Interviewer: The target is a NadR/Ttd14 AAA domain-containing protein, possibly one domain of it: MLISFTGAQSTGKSTLLNECCNRNYFRKFHCVPEVTRKVSRERNVDINEAGDDITQLFILNEHLHNHYVKGDALLDRCILDGWVYTNYLYREGKVSSWVKDYAEALYTMLVKRLDIIFYTEPQDVPIEDDGQRSIDRKFRSDIIRDFEYEIDRGHFDCPVTSGPALIRLEGNVNTRMKTILDTVKKYDNSDR

The starting minibinder is: MKYKEETKELIKKANDKSALMEVFKKQFDLVLDLLKDDDYIEDKEELYKAMTKAIKKALKKEKK

The predicted pose of the binder on its target:
Amino acid sequence: MLISFTGAQSTGKSTLLNECCNRNYFRKFHCVPEVTRKVSRERNVDINEAGDDITQLFILNEHLHNHYVKGDALLDRCILDGWVYTNYLYREGKVSSWVKDYAEALYTMLVKRLDIIFYTEPQDVPIEDDGQRSIDRKFRSDIIRDFEYEIDRGHFDCPVTSGPALIRLEGNVNTRMKTILDTVKKYDNSDR
Amino acid sequence: MKYKEETKELIKKANDKSALMEVFKKQFDLVLDLLKDDDYIEDKEELYKAMTKAIKKALKKEKK
Repeated sequence: MLISFTGAQSTGKSTLLNECCNRNYFRKFHCVPEVTRKVSRERNVDINEAGDDITQLFILNEHLHNHYVKGDALLDRCILDGWVYTNYLYREGKVSSWVKDYAEALYTMLVKRLDIIFYTEPQDVPIEDDGQRSIDRKFRSDIIRDFEYEIDRGHFDCPVTSGPALIRLEGNVNTRMKTILDTVKKYDNSDR
Repeated sequence: MKYKEETKELIKKANDKSALMEVFKKQFDLVLDLLKDDDYIEDKEELYKAMTKAIKKALKKEKK
């Protein structure tokens, strides 16, 4: 089973993923870390709102690798995130059209490999200090808008589509964790 | 596979000093290693098509 935690920065995604990875129910799941940390370290670049063609190509290709991981896995972002951020950077003039076109081609092909996407709904909590990346309220707002656009046009809630189930995570951490566990258990029991 | 061989030829023609071509070389090898199972033949073809298209556009832009 291949599951992604997806959404804009500062939506509590890492907290939920870490909670899942510490639970016995997910003991068999491989927890795959966020690709941007690996790429930033290996390429010695800042990945926040800054971008270039080469950095974005590395990010996209790490998503490609993660979509073929064997066994049960929890991904910290997936190709949907890769497409949303790449398309944003393209519209901001920070990457070339070939990078955007490559991201779109990967998205169309790889999104079908996911079983479940957990989308972290943004909360109205100001980002005053994250300590690890540059904070820009406009950047975050633009990314949230772009995620909502892609989710709506992706028809993930349509029962006739063969893509992943997309589940919006709302409320506090406990409510979100209940939704995650209930969803995964339901999916797992459908084979039995 | 048409796009597999075309991708290899584009990489050979590219300037080996380009960081972009280094990334494409690594990803070509990664695709071969990840998708060596026969169940992925259609996935390989789609990936090579996407990679070939990206390489062609990238090389055209760099020359200008």

Designer: All structures and binding effects here are computed predictions, not measurements.

Interviewer: How does the mutant Val23Tyr + Leu34Tyr fare?

Designer: It is predicted to be severely damaging. In the parent, binder helix 2 rests Val23 against target Leu57 and Phe58, and Leu34 against target His65 and Tyr68. The mutant has no reliable pose. Either larger ring could crowd the interface, but the pair cannot tell us which.

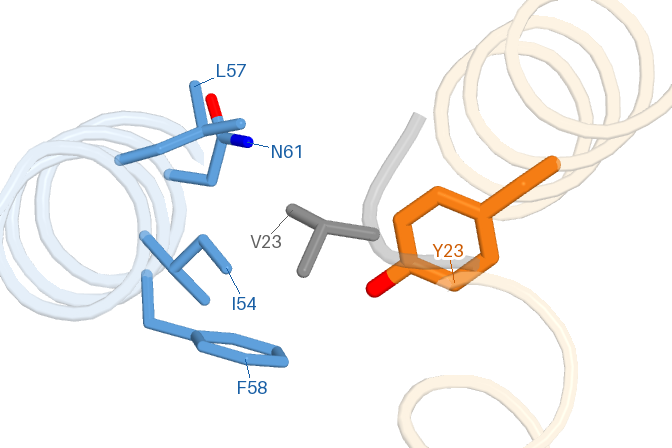
Val23Tyr overlaid on the parent's pose near Leu57 and Phe58, with the old side chain gray, the new one orange and target residues blue. Each close-up shows one of several predicted models, with close polar atoms joined by dashes; the discussion ignores those that don't recur across predictions.

Interviewer: What about Phe24Gln?

Designer: Predicted affinity decreases sharply. Phe24, also in helix 2, lies against target Leu57 and Trp98, and with glutamine the binder cannot be placed confidently. A polar amide is probably a poor substitute for a ring on this hydrophobic patch.

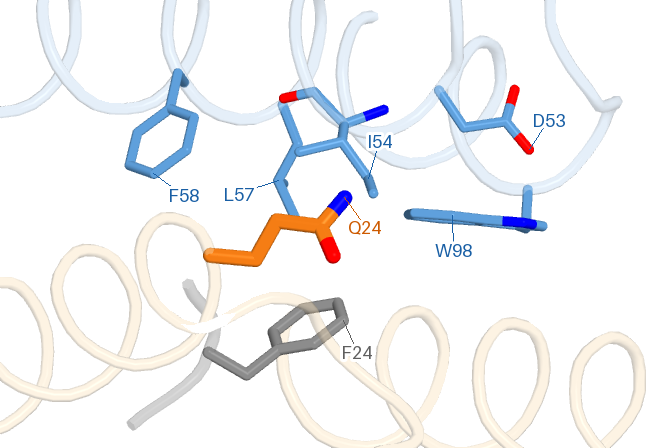
Phe24Gln overlaid on the parent's pose near target Leu57 and Trp98.

Interviewer: And Tyr40Gln + Asp43Phe?

Designer: That scores below the parent. The binder's loop residue Tyr40 leans on target Tyr68, while glutamine finds no lasting contact. Asp43, in helix 3, hydrogen-bonds to Tyr68 and forms a salt bridge with target Arg113. Phenylalanine touches Tyr68 and Met109 but can make neither bond, and binder Leu47 loses target Leu64. The new packing apparently cannot cover these losses.

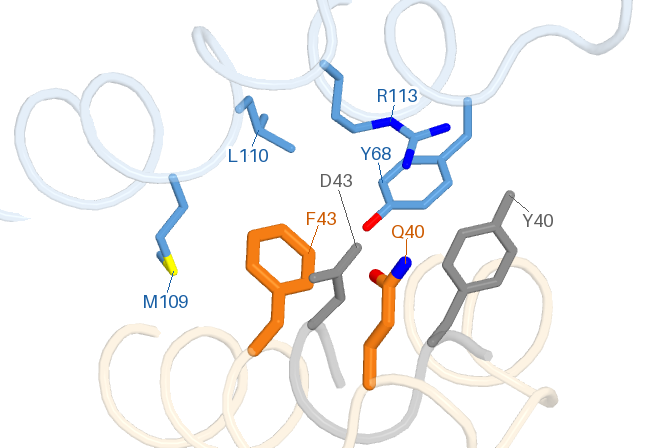
Tyr40Gln + Asp43Phe with target Tyr68, Met109 and Arg113.

Interviewer: What happens with Val23Tyr + Leu32Asp?

Designer: The pair is predicted to be advantageous and becomes the parent. Tyr23 keeps valine's contacts with target Leu57 and Phe58 and adds a hydrogen bond to the Leu57 backbone, although binder Phe24 loses touch with Leu57. Position 32, in helix 2, has no steady target contact either way. Tyrosine is the likelier contributor, but neither edit is isolated.

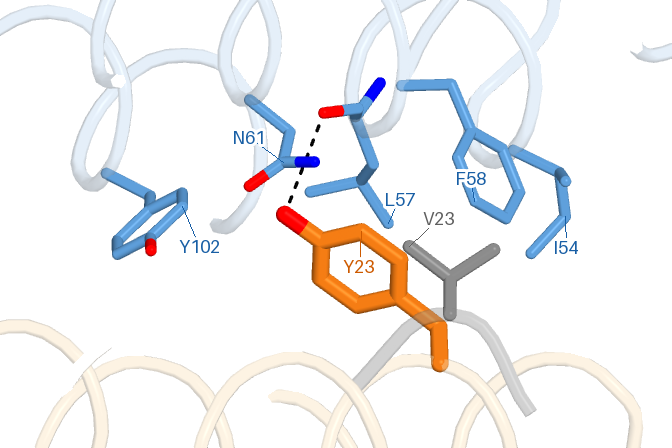
Val23Tyr with target Leu57, Phe58 and Asn61.

Interviewer: How does Leu20Met compare?

Designer: Predicted affinity increases, so Met20 is carried forward. In this parent, Leu20 in helix 2 touches target Ile54 and Trp98. Methionine keeps only Trp98, and binder Tyr40 loses a hydrogen bond to target Lys70. The contacts do not explain the gain.

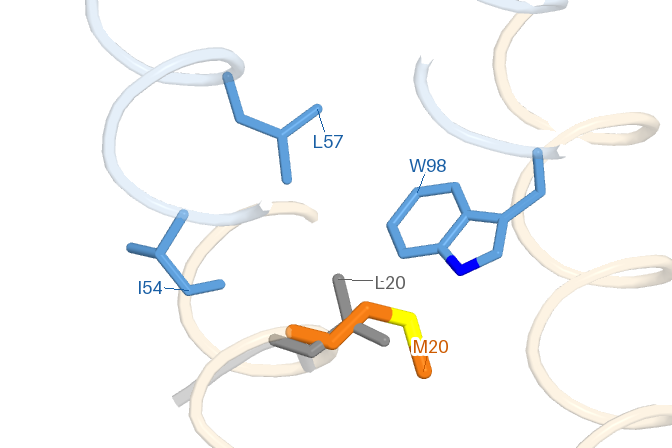
Leu20Met with target Ile54, Leu57 and Trp98.

Interviewer: What does Tyr40Glu do?

Designer: It is predicted to be strongly deleterious, leaving no trustworthy pose. The parent's ring sits against target Tyr68. Glutamate might seem a match for the target's nearby Arg113, but aromatic packing appears to matter more here.

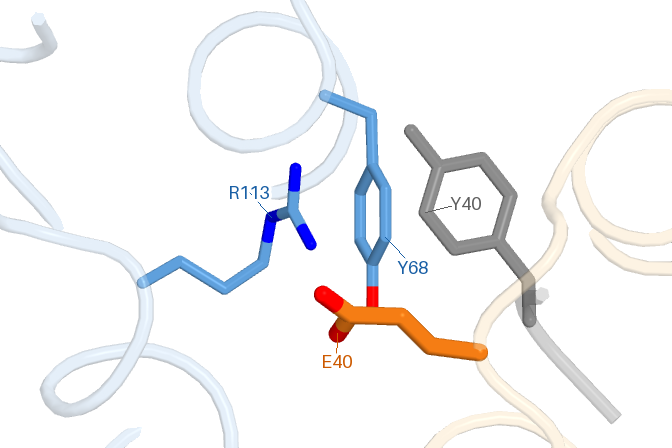
Tyr40Glu overlaid on the parent's pose near target Tyr68 and Arg113.

Interviewer: And Met20Val?

Designer: This mutant scores above the parent and replaces it. Valine keeps target Trp98 and regains Ile54. A compact hydrophobic side chain may fit well here, though leucine also reaches both residues, so those contacts cannot be the whole explanation.

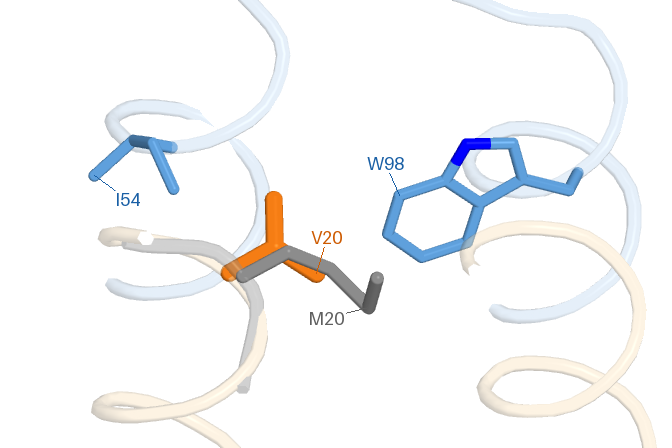
Met20Val with target Ile54 and Trp98.

Interviewer: What about Leu30Gln + Tyr40Phe?

Designer: The pair is predicted to be neutral, and the parent stays. Leu30, in helix 2, only grazes target Asn61 and His65, whereas glutamine hydrogen-bonds to His65. Phe40 keeps target Tyr68 and touches Arg113, but lacks the hydroxyl that bonds to Lys70 in this parent. Binder Asp43 also loses its salt bridge, and Val20 its contact with Ile54. Gains and losses may cancel, with the retained ring preserving the loop's packing.

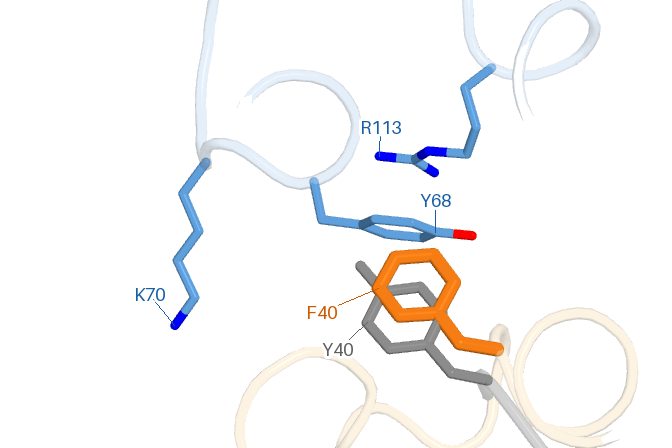
Tyr40Phe with target Tyr68, Lys70 and Arg113.

Interviewer: How does Gln27His fare?

Designer: It is predicted to be damaging. Gln27, in helix 2, hydrogen-bonds to target Asn61. Histidine keeps that bond, packs against Asn61 and adds a bond to target Tyr102, so the contacts do not account for the drop. Perhaps the rigid ring fits less comfortably than a flexible amide.

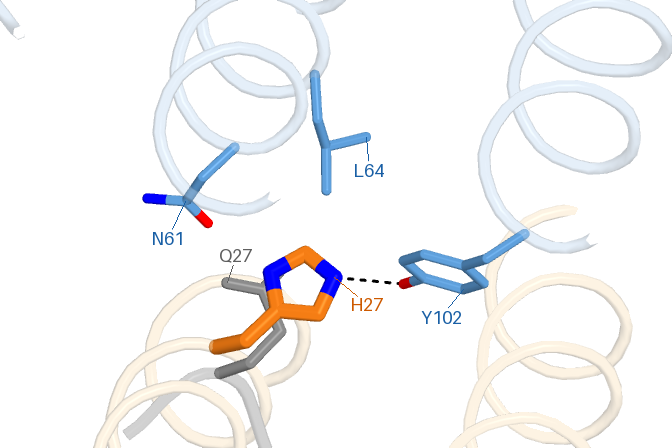
Gln27His with target Asn61, Leu64 and Tyr102.

Interviewer: And Lys8Leu + Gln27His?

Designer: This also scores below the parent. Position 8, in helix 1, stays clear of the target with either residue. His27 again bonds to target Asn61 and Tyr102, now packing against Tyr102 while binder Met51 loses that contact. Histidine alone is already unfavorable, and Leu8 does not rescue it.

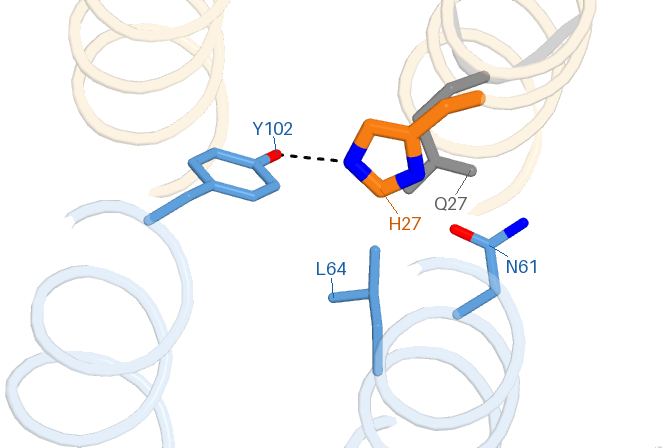
Gln27His in the double mutant, with target Asn61, Leu64 and Tyr102.

Interviewer: What happens with Lys4Thr + Asp16Met?

Designer: Predicted affinity decreases. Neither Lys4 in helix 1 nor Asp16 in a loop holds onto the target in the parent. Thr4 does not either, while Met16 reaches target Ile54. That added hydrophobic contact leaves the decline unexplained.

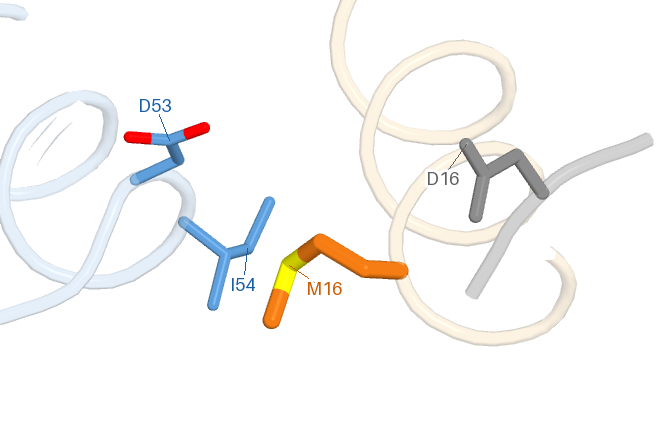
Asp16Met near target Asp53 and Ile54, with the parent overlaid on the mutant's pose.

Interviewer: And Lys4Thr + Met51Ile?

Designer: That mutant scores far below the parent. Thr4 still makes no steady contact, and position 51, in helix 3, touches target Tyr102 with either side chain. Binder Val20 loses target Ile54 as Tyr23 picks it up, and binder Asp43 gains Met109. Branched isoleucine may fit less well than flexible methionine, but the edits come together.

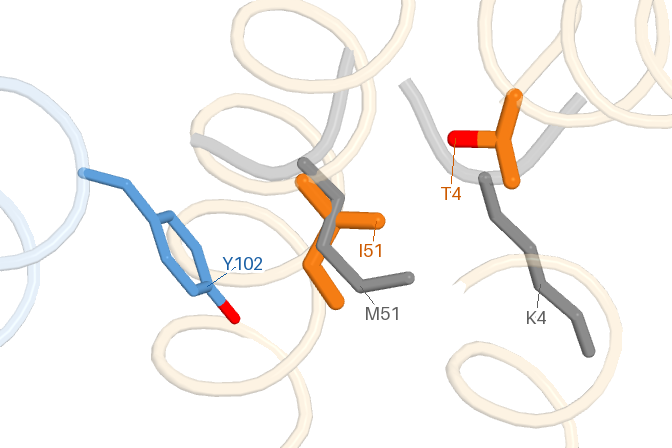
Lys4Thr + Met51Ile with target Tyr102.

Interviewer: What does Lys4Thr do alone?

Designer: It is predicted to be deleterious. Neither residue engages the target, and binder Gln27 merely gains packing against target Asn61. The cause may lie within the binder, since threonine favors helices less than lysine does. This edit could explain the decline seen with Asp16Met, while the larger drop with Met51Ile suggests isoleucine carries its own cost.

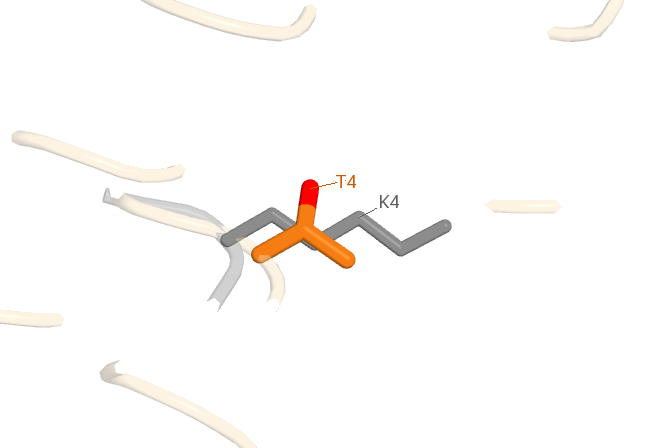
Lys4Thr, with no target residue close enough to be drawn.

Interviewer: How about Tyr23Gly?

Designer: Predicted affinity decreases. Tyr23 covers target Leu57, Phe58 and Asn61 and bonds to the Leu57 backbone, whereas glycine hardly reaches them. Binder Phe24 and Gln27 gain packing against Leu57 and Asn61 respectively, but binder Ala54 loses target Trp98. Removing the ring and hydroxyl probably costs more than the neighbors recover, and glycine may also loosen the helix.

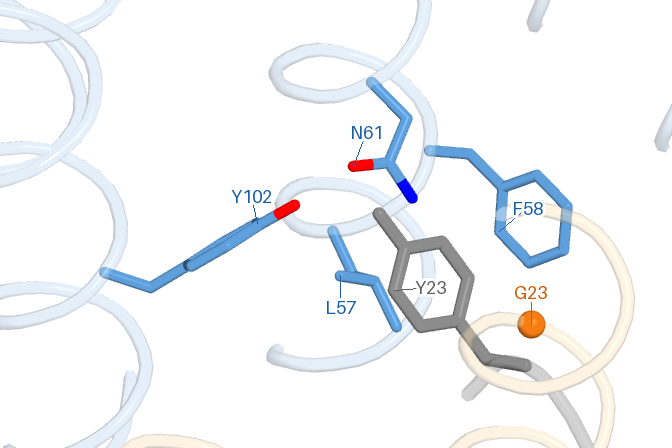
Tyr23Gly with target Leu57, Phe58 and Asn61.

Interviewer: And Leu34Tyr by itself?

Designer: It is predicted to be damaging. Leu34 nestles among target Leu64, His65 and Tyr68, and tyrosine retains only Leu64. The contact with target Ile54 also passes from binder Val20 to Tyr23. The ring seems too bulky for this spot, which may help explain the Val23Tyr + Leu34Tyr result.

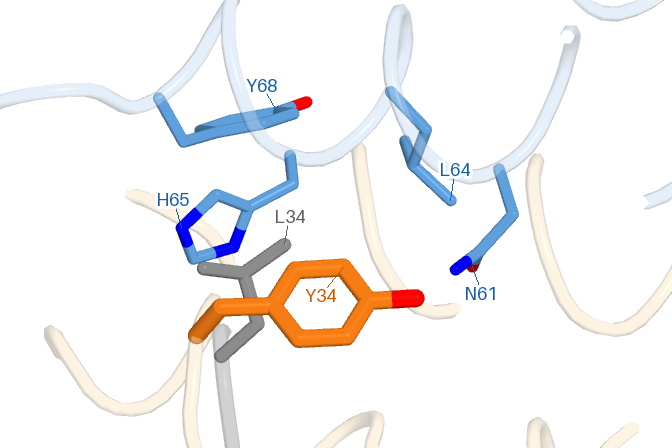
Leu34Tyr with target Leu64, His65 and Tyr68.

Interviewer: What about Ala54Glu + Lys57Met?

Designer: The pair is predicted to be strongly deleterious. Both positions are in binder helix 3. Glu54 keeps alanine's contacts with target Trp98 and Tyr102 but puts a charge against their rings. Met57 still touches Trp98 but forfeits lysine's salt bridge to target Asp101. Binder Tyr23 and Gln27 gain contacts with Tyr102, and binder Lys26 comes near the like-charged target Arg43. Either edit could be responsible.

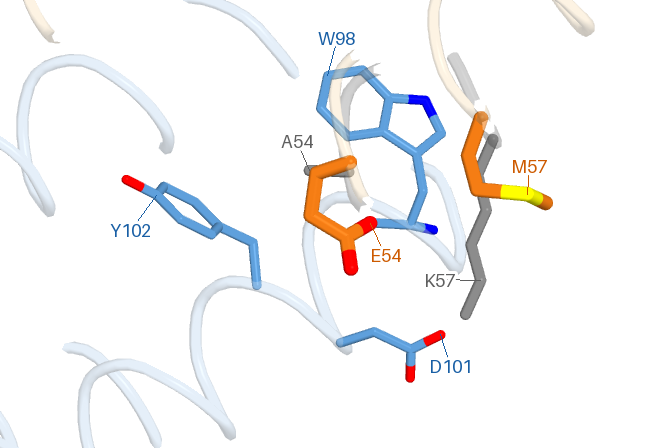
Ala54Glu + Lys57Met with target Trp98, Asp101 and Tyr102.

Interviewer: Which design is best overall?

Designer: The parent carrying Leu20Val + Val23Tyr + Leu32Asp. It scores far above the starting design and has a confidently predicted interface.

Its sequence is: MKYKEETKELIKKANDKSAVMEYFKKQFDLVDDLLKDDDYIEDKEELYKAMTKAIKKALKKEKK

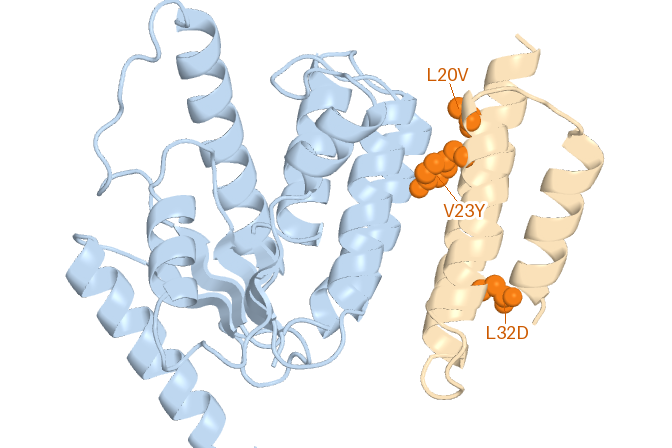
The final complex, with the target pale blue, the binder pale orange and side chains that differ from the start as orange spheres.

Interviewer: What does this target want from a binder?

Designer: The predictions favor two helices presenting well-fitted hydrophobic side chains, supported by a few polar bonds. On binder helix 2, they favor compact Val20 against target Ile54 and Trp98, Tyr23 over Leu57 and Phe58 with its backbone bond, and aromatic Phe24 against Trp98 and Tyr102. Gln27 supplies an amide for target Asn61, and Leu34 fits among Leu64, His65 and Tyr68. Loop position 40 appears to need a ring against target Tyr68.

On binder helix 3, the best model keeps small Ala54 and flexible Met51 against target Tyr102, and Leu47 against Leu64 and Met109. Binder Asp43 and Lys57 pair with target Arg113 and Asp101, although neither salt bridge is tested alone.

The predictions argue against glutamine at 24, glutamate at 40, glycine at 23, histidine at 27, tyrosine at 34 and probably isoleucine at 51. They also disfavor threonine at 4, away from the interface, and extra contacts do not by themselves raise predicted affinity.